Designing a minibinder against a DUF47 domain-containing protein

The target is a DUF47 domain-containing protein. Its site is a mostly helical surface where acidic side chains lie between hydrophobic patches, and the binder is a 68-residue miniprotein that meets it with two helices.

Target sequence: MAKNRNDYFELVKTQVSYCVQASVLLEDILGSYATCNLEEQREHMHDIEHKADEIHHDILSSLSAEFITPIDQEDILRLVQIIDDVTDALDEVVLECHMFHIAELPQGVHAFGKIVNRCVKALYEAAGELKSFKKPEKLRSLLVQVNTIEGEADAAYSEAIYKLFGEETDARKLIGGKAVYDCLENCCDLCEHAADVIDQIIIKNT

Starting binder: MRRRFRRRASRRRLRRLMRFFLEARRSSGGADSRELFKAFIQLLLRWHERKRRRRRRLYRRSSSRDRH

In silico complex, binder last:
């Protein structure tokens, strides 16, 4: 049976919904880091990433077999790939905490996790409006929101690194803290890249 | 640390390759353009399958199920 035109819009929205789930879990882990069972939380994060990877694979398979799509196949491909990178980046924060044996998070890490969650949720809202790309007023405002939050993340990153290197003298804590902040900032940077891809779709179709 | 850099560098190379491929596809016509797209999707599917296998191995080692 032929798929209707909104299958890819719903599939992309679902793909980003796993990013939201991962970012909510990430914020919870960072906020409860001293007391949480990190191994159990890593398993939960891995399960979310696995579900996201399955839908990503299914979208790619559908694109290889289907030539009539509501927006250009290449645009769907670029968007789907960057969204997969967002999921991977969120998972990587927790994986790095594990691999670096981080005993304590720098004080600013949980607040940064909240910014990441806001950024991913803004991207999710934009993904939900992607079907309206030909009349994109609401969609554009949501993309501005993603970019604004990414700008907040850039500022927070600069302040966090300045404070970390100004106050911490233990080389292991510096290396681990820098690594965690780098991963968190990368999550928001990738959300901005996804918003840029969506903006290019708007430009191309208006 | 080295594995982390390989993963990030590998994803960046993949994104650059995708950009280059899609630019080249725009220069192609009709059936050639469709066949290039299908071929690139097959490369992506293989890339992501390798990634999935690596992740499964990583998480199994962490779980240390061999202690039974």
């Amino acid at each position: 049976m032929a798929k209707n035109r909104n299958d890819y819009f719903e599939l992309v929205k679902t793909q980003v919904s796993y990013c939201v789930q991962a970012s909510v879990l990430l914020e919870d882990i960072l906020g409860s880091y001293a007391t949480c069972n990190l191994e159990e939380q890593r398993e939960h994060m891995h399960d979310i990433e696995h579900k996201a990877d399955e839908i990503h694979h299914d979208i790619l398979s559908s694109l290889s077999a289907e030539f009539i799509t509501p927006i250009d196949q290449e645009d769907i491909l670029r968007l789907v790939q960057i969204i997969d990178d967002v999921t991977d980046a969120l998972d990587e924060v927790v994986l790095e905490c594990h691999m670096f044996h981080i005993a304590e998070l720098p004080q600013g890490v949980h607040a940064f996790g909240k910014i990441v969650n806001r950024c991913v949720k803004a991207l999710y809202e934009a993904a939900g409006e992607l079907k309206s790309f030909k009349k994109p007023e609401k969609l554009r405002s949501l993309l501005v929101q993603v970019n604004t939050i990414e700008g907040e993340a850039d500022a927070a990153y600069s302040e966090a690194i300045y404070k970390l290197f100004g106050e911490e003298t233990d080389a292991r804590k510096l290396i681990g803290g820098k690594a965690v902040y780098d991963c968190l900032e990368n999550c928001c940077d990738l959300c901005e890249h996804a918003a840029d891809v969506i903006d290019q779709i708007i430009i191309k179709n208006t | 640390m080295r594995r982390r850099f390989r993963r990030r560098a590998s994803r960046r190379r993949l994104r650059r390759l995708m950009r280059f491929f899609l630019e080249a596809r725009r220069s192609s016509g009709g059936a050639d353009s469709r066949e290039l797209f299908k071929a690139f999707i097959q490369l992506l599917l293989r890339w992501h399958e390798r990634k999935r296998r690596r992740r499964r191995r990583l998480y199994r080692r962490s779980s240390s199920r061999d202690r039974h």

Structures and outcomes alike are computed, not measured, so each change in binding is a model's estimate. Every round is compared with the parent, the best design so far. Mutations are always in the binder, and the partners they contact belong to the target.

1. Q: What does L44K+K51P do? A: It is predicted to diminish binding greatly. In helix 2, Leu44 rests against target Leu60, Leu77 and Gln81, while Lys51 pairs with Asp84 and Asp88. The variant has no reliable pose, but a charge in a greasy patch and a helix-breaking proline are both plausible causes.

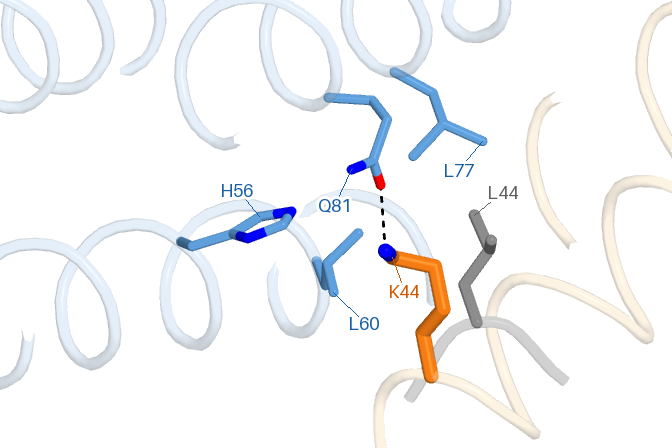
L44K near target His56, Leu60, Leu77 and Gln81, with the old side chain gray, the new one orange and target residues blue. Only one of the repeated predictions is pictured each time, with dashes for its possible hydrogen bonds; the text goes by what most predictions agree on, which may be fewer bonds.

2. Q: How does R11K+L45A+R55W+S63A fare? A: It is computed to be highly unfavorable. The parent's Arg11 pairs with Glu92, Leu45 covers His57 and Leu60, and Arg55 bridges Glu49, Asp88 and Asp91; Ser63 only grazes the target. No dependable pose emerges, though lost packing and charge pairing may both contribute.

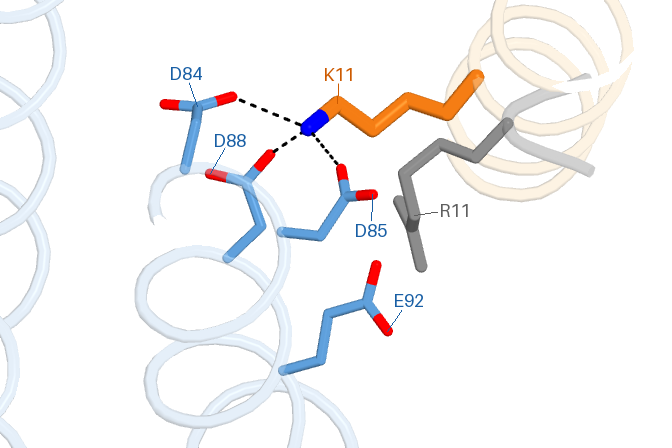
R11K beside target Asp84, Asp85, Asp88 and Glu92.

3. Q: What about M18V+L44I+L45V+H48T? A: The calculation disfavors it and leaves its placement uncertain. Met18, Leu44 and Leu45 cover the area around target Leu60 and Leu77, and His48 hydrogen-bonds to Gln81. All the replacements are beta-branched, and together they may weaken the helices or reach less far.

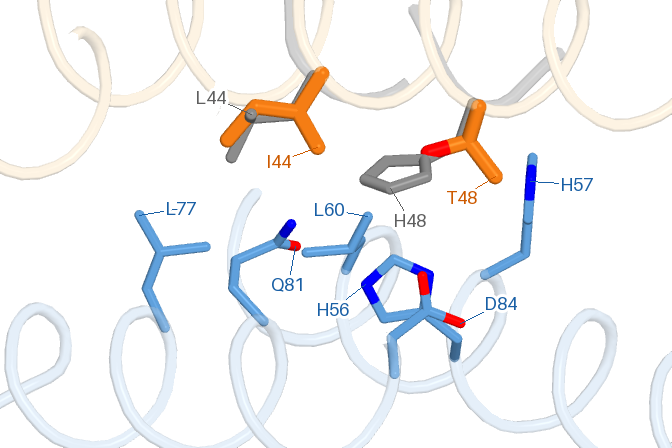
L44I+H48T among target His56, Leu60, Leu77, Gln81 and Asp84.

4. Q: What follows from R11W+I41A? A: A large predicted loss. Tryptophan cannot reproduce Arg11's salt bridge to Glu92, and alanine is probably too small to replace Ile41 against Leu60, Ser64 and Leu77. Without a trustworthy pose, these remain inferences.

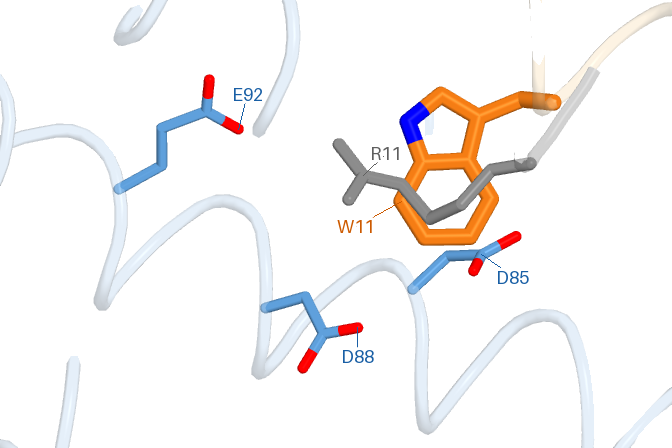
R11W, laid onto the parent's pose, near target Asp85, Asp88 and Glu92.

5. Q: How does R25N+R34I+H48N+R55K compare? A: It is inferior by the score. In the parent, Arg25 engages Gln73 and Glu74, Arg34 lies on Phe67, His48 meets His56 and Gln81, and Arg55 pairs with the acidic patch. Shorter side chains may miss these partners, but the model cannot place the variant confidently.

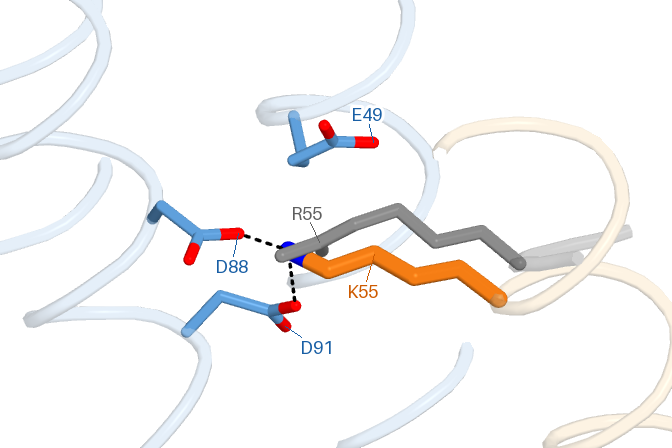
R55K near target Glu49, Asp88 and Asp91.

6. Q: What is the effect of R15K+R25D+Q42Y+R52Y? A: Predicted binding diminishes sharply, with no settled pose. Arg15, Arg25 and Arg52 pair with Asp85, Glu74 and Asp53 respectively, while Gln42 just brushes Ser64. Removing positive charge and placing an aspartate near target Glu74 probably suits this acidic surface poorly.

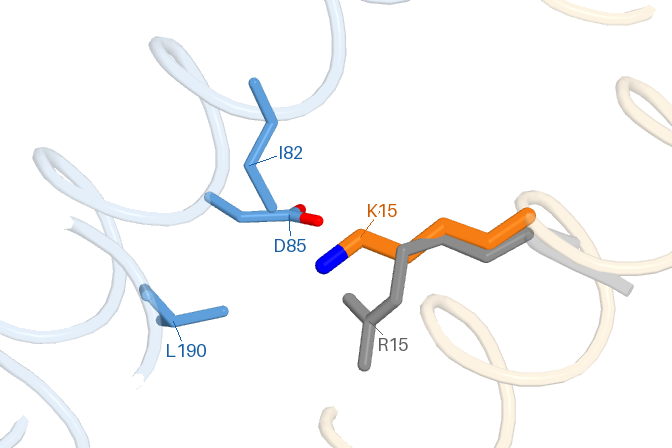
R15K, laid onto the parent's pose, near target Ile82, Asp85 and Leu190.

7. Q: What does R4F+R25Y+K51R+Y59W do? A: It is predicted to boost binding and becomes the parent. Arg4 in helix 1 hardly reaches the target, whereas Phe4 settles on Leu95, Glu96 and Met99. Tyr25 packs against Glu74 in place of a salt bridge, and Arg51 keeps Asp88 while exchanging Asp84 for Asp53. Trp59 rests on Glu43, giving up tyrosine's contacts with Arg42, His46 and Asp91. Elsewhere, binder Arg7 gains Asp88 and Asp91, and Arg11 gains Asp84. The new hydrophobic packing may help, but no mutation is isolated.

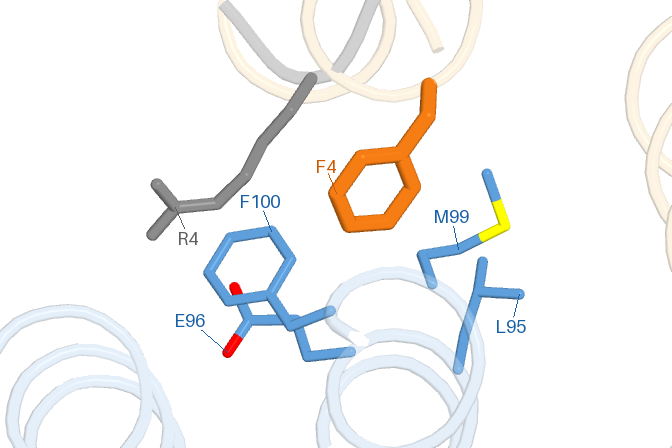
R4F against target Leu95, Glu96, Met99 and Phe100, with the old binder laid onto the new pose.

8. Q: How does R7Y+L45F fare? A: It brings a large predicted gain and is carried forward. Tyr7 trades arginine's salt bridges with Asp88 and Asp91 for packing on Leu95. Phe45 keeps His57 and Leu60 and also reaches Ser61. Binder Met1, Phe21 and Leu58 gain nonpolar contacts, while Arg26 loses Glu74, Ile41 loses Leu77 and His48 loses its hydrogen bond to Gln81. Broader hydrophobic coverage seems to outweigh these losses, though the credit cannot be divided.

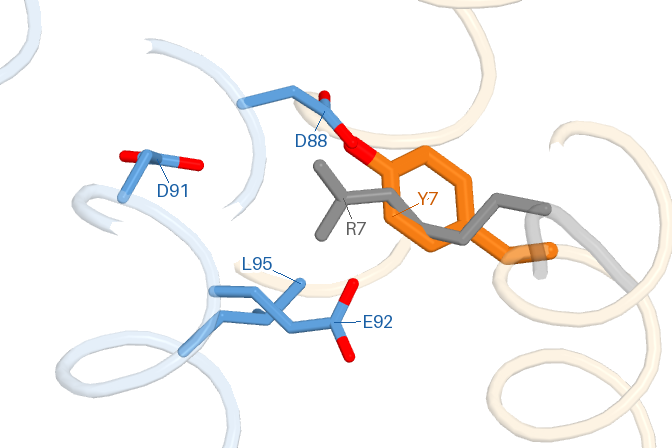
R7Y near target Asp88, Asp91, Glu92 and Leu95.

9. Q: What about M1L+R8K+R15Q+R55K? A: The set is computed to be unfavorable. Leu1 and Lys8 preserve their predecessors' contacts, but neutral Gln15 loses the salt bridge to Asp85. Lys55 retains Glu49 and switches from Asp88 to Asp91. Binder Arg11 also drifts from Asp84 and Asp85 toward Glu92, suggesting a looser hold on the central aspartates.

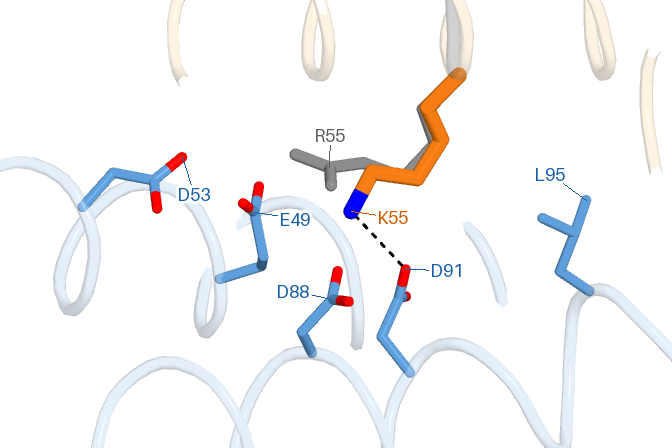
R55K among target Glu49, Asp53, Asp88 and Asp91.

10. Q: What follows from R15Q+Y25P+L44F+R56E? A: The calculation strongly disfavors it and yields no reliable pose. Gln15 lacks the charge that pairs with Asp85, proline may distort helix 1 where Tyr25 meets Glu74, and Phe44 may crowd Leu60 and Gln81. Arg56 has no stable partner, but reversing its charge could repel an acidic target.

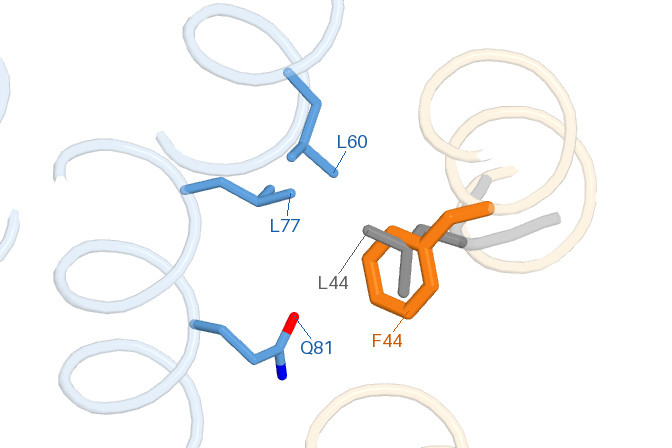
L44F beside target Leu60, Leu77 and Gln81.

11. Q: What is the effect of R11K+S63K? A: A predicted loss. The parent's Arg11 bridges Asp84, Asp85 and Asp88, whereas Lys11 pairs only with Glu92. Lys63 forfeits serine's hydrogen bond to Glu39, and binder Tyr7 leaves Leu95, although His48 regains Gln81. Arginine's broad guanidinium group probably spans the clustered carboxylates better than lysine's amine.

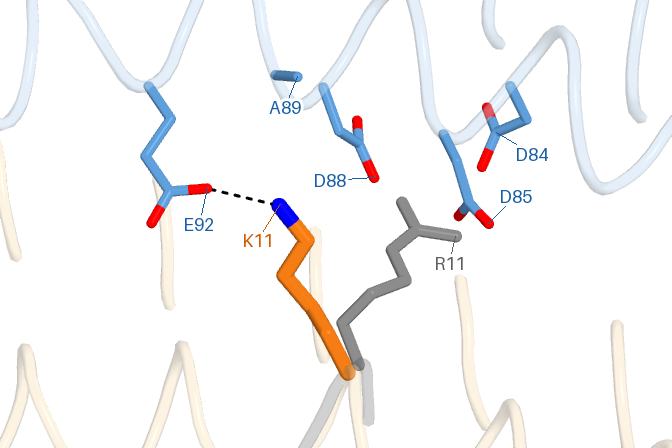
R11K among target Asp84, Asp85, Asp88 and Glu92.

12. Q: How does F4W+L44I+R54L+S62A compare? A: It is about level by the score, so the parent stays. Trp4 keeps phenylalanine's partners and adds Glu92, and Ile44 meets Leu60 and Gln81 as leucine does. Position 54 has no lasting contact either way, while Ala62 loses serine's hydrogen bond to His98. The mutations may each be tolerated, or their effects may cancel.

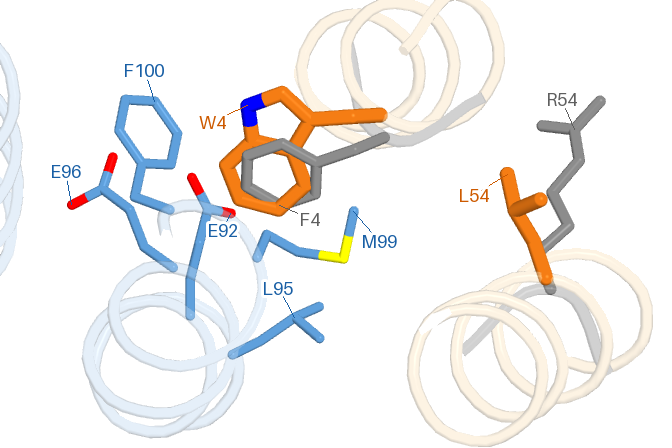
F4W+R54L, with target Glu92, Leu95, Glu96, Met99 and Phe100.

13. Q: What does R11K+R55K do? A: It is predicted to diminish binding, despite preserving charge. Lys11 pairs with Asp88 and Glu92 but abandons Asp84 and Asp85. Lys55 keeps Glu49 and Asp88 and adds Asp91, while binder Phe5, Tyr7 and Met18 each lose some packing. As in round 11, the contacts point toward position 11, without isolating it.

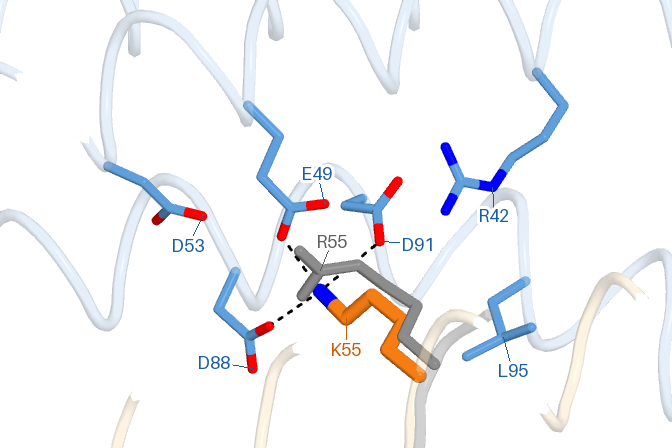
R55K near target Arg42, Glu49, Asp88 and Asp91.

14. Q: How does L14G+R34N+F40Y+L44F fare? A: It is far inferior by the score, and its pose is uncertain. In this parent, Arg34 hydrogen-bonds to Gln73 and the backbone of Leu63, Ser64 and Glu66, and lies on Phe67; asparagine is probably too short for that. Glycine may loosen helix 1 at the peripheral Leu14, Tyr40 brings a hydroxyl to a contact with Leu77, and Phe44 may again be too bulky.

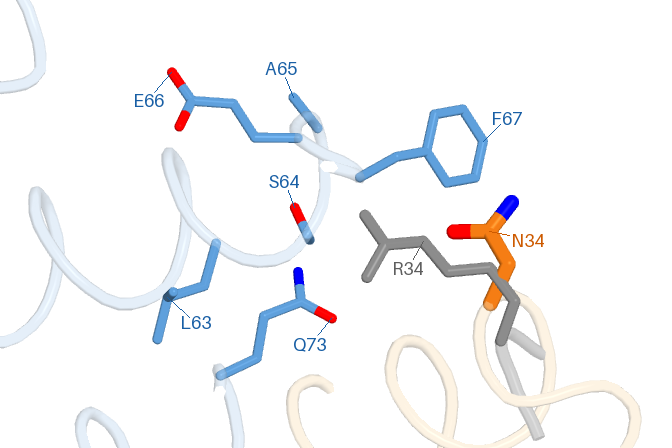
R34N near target Leu63, Ser64, Glu66, Phe67 and Gln73.

15. Q: What about L44I+H48K? A: Predicted binding is essentially unchanged, and the parent is retained. Ile44 preserves leucine's packing. Lys48 still lies against His56 and replaces histidine's hydrogen bond to Asp84 with salt bridges to Asp53 and Asp84. Binder Arg26 also regains Glu74. The contacts do not explain why this added pairing brings no gain.

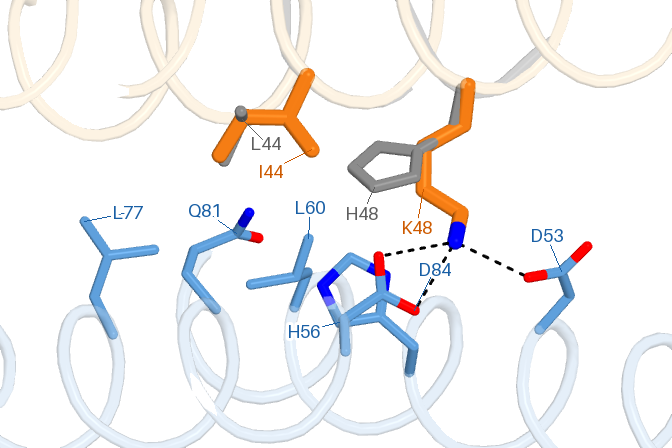
L44I+H48K among target Asp53, His56, Leu60, Gln81 and Asp84.

16. Q: What follows from Y7F+R11A+R34Y+W59Y? A: It is computed to be very unfavorable, with no dependable pose. Phe7 could plausibly still cover Leu95, but Ala11 cannot bridge the aspartates, and Tyr34 is unlikely to reproduce arginine's hydrogen bonds. Tyr59 also offers less surface than Trp59, which in this parent nestles among Leu38, Arg42, Val94, Leu95 and His98.

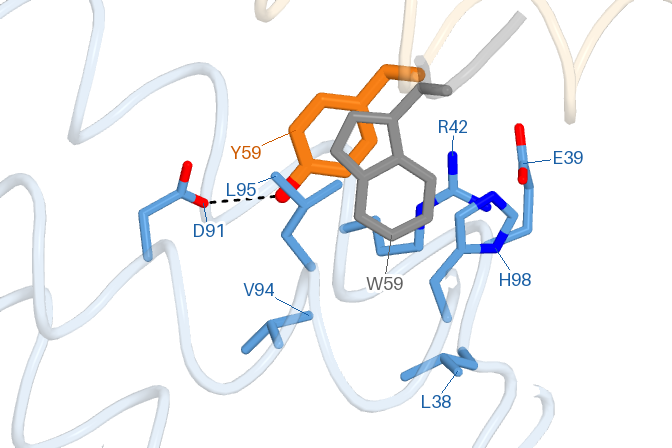
W59Y near target Leu38, Arg42, Val94, Leu95 and His98.

The best design overall comes from round 8 and carries R4F+R7Y+R25Y+L45F+K51R+Y59W. It is far superior to the start by the score, and its interface is predicted with confidence.

Final binder: MRRFFRYRASRRRLRRLMRFFLEAYRSSGGADSRELFKAFIQLLFRWHERRRRRRRRLWRRSSSRDRH

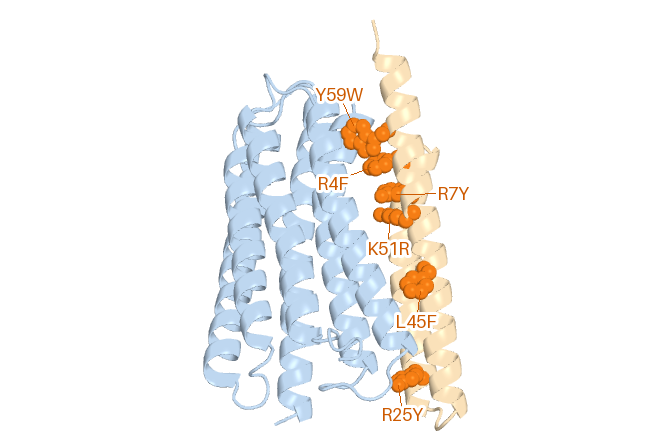
The whole final complex, with the target pale blue, the binder pale orange and side chains that differ from the start as orange spheres.

What does this target want? The predictions favor hydrophobic packing on either side of a positively charged center, though every lesson rests on combined mutations. At one end, they favor aromatics at binder positions 4, 7 and 59, around target Leu95. At the other, binder Met18, Phe37, Phe40, Ile41 and Phe45 cover the region of target Leu60 and Leu77, with Tyr25 against Glu74. Position 44 appears to suit leucine or isoleucine.

Between these patches, the predictions favor arginine at binder position 11 for target Asp84, Asp85 and Asp88, supported by arginines at 15, 51, 52 and 55. Binder Arg34 holds the target's edge near Phe67, and position 48 seems to accept histidine or lysine. The disfavored sets suggest avoiding proline or glycine in the helices, lysine or phenylalanine at 44, small side chains at 41 and 45, new acidic residues, and replacement of Arg11, even by lysine.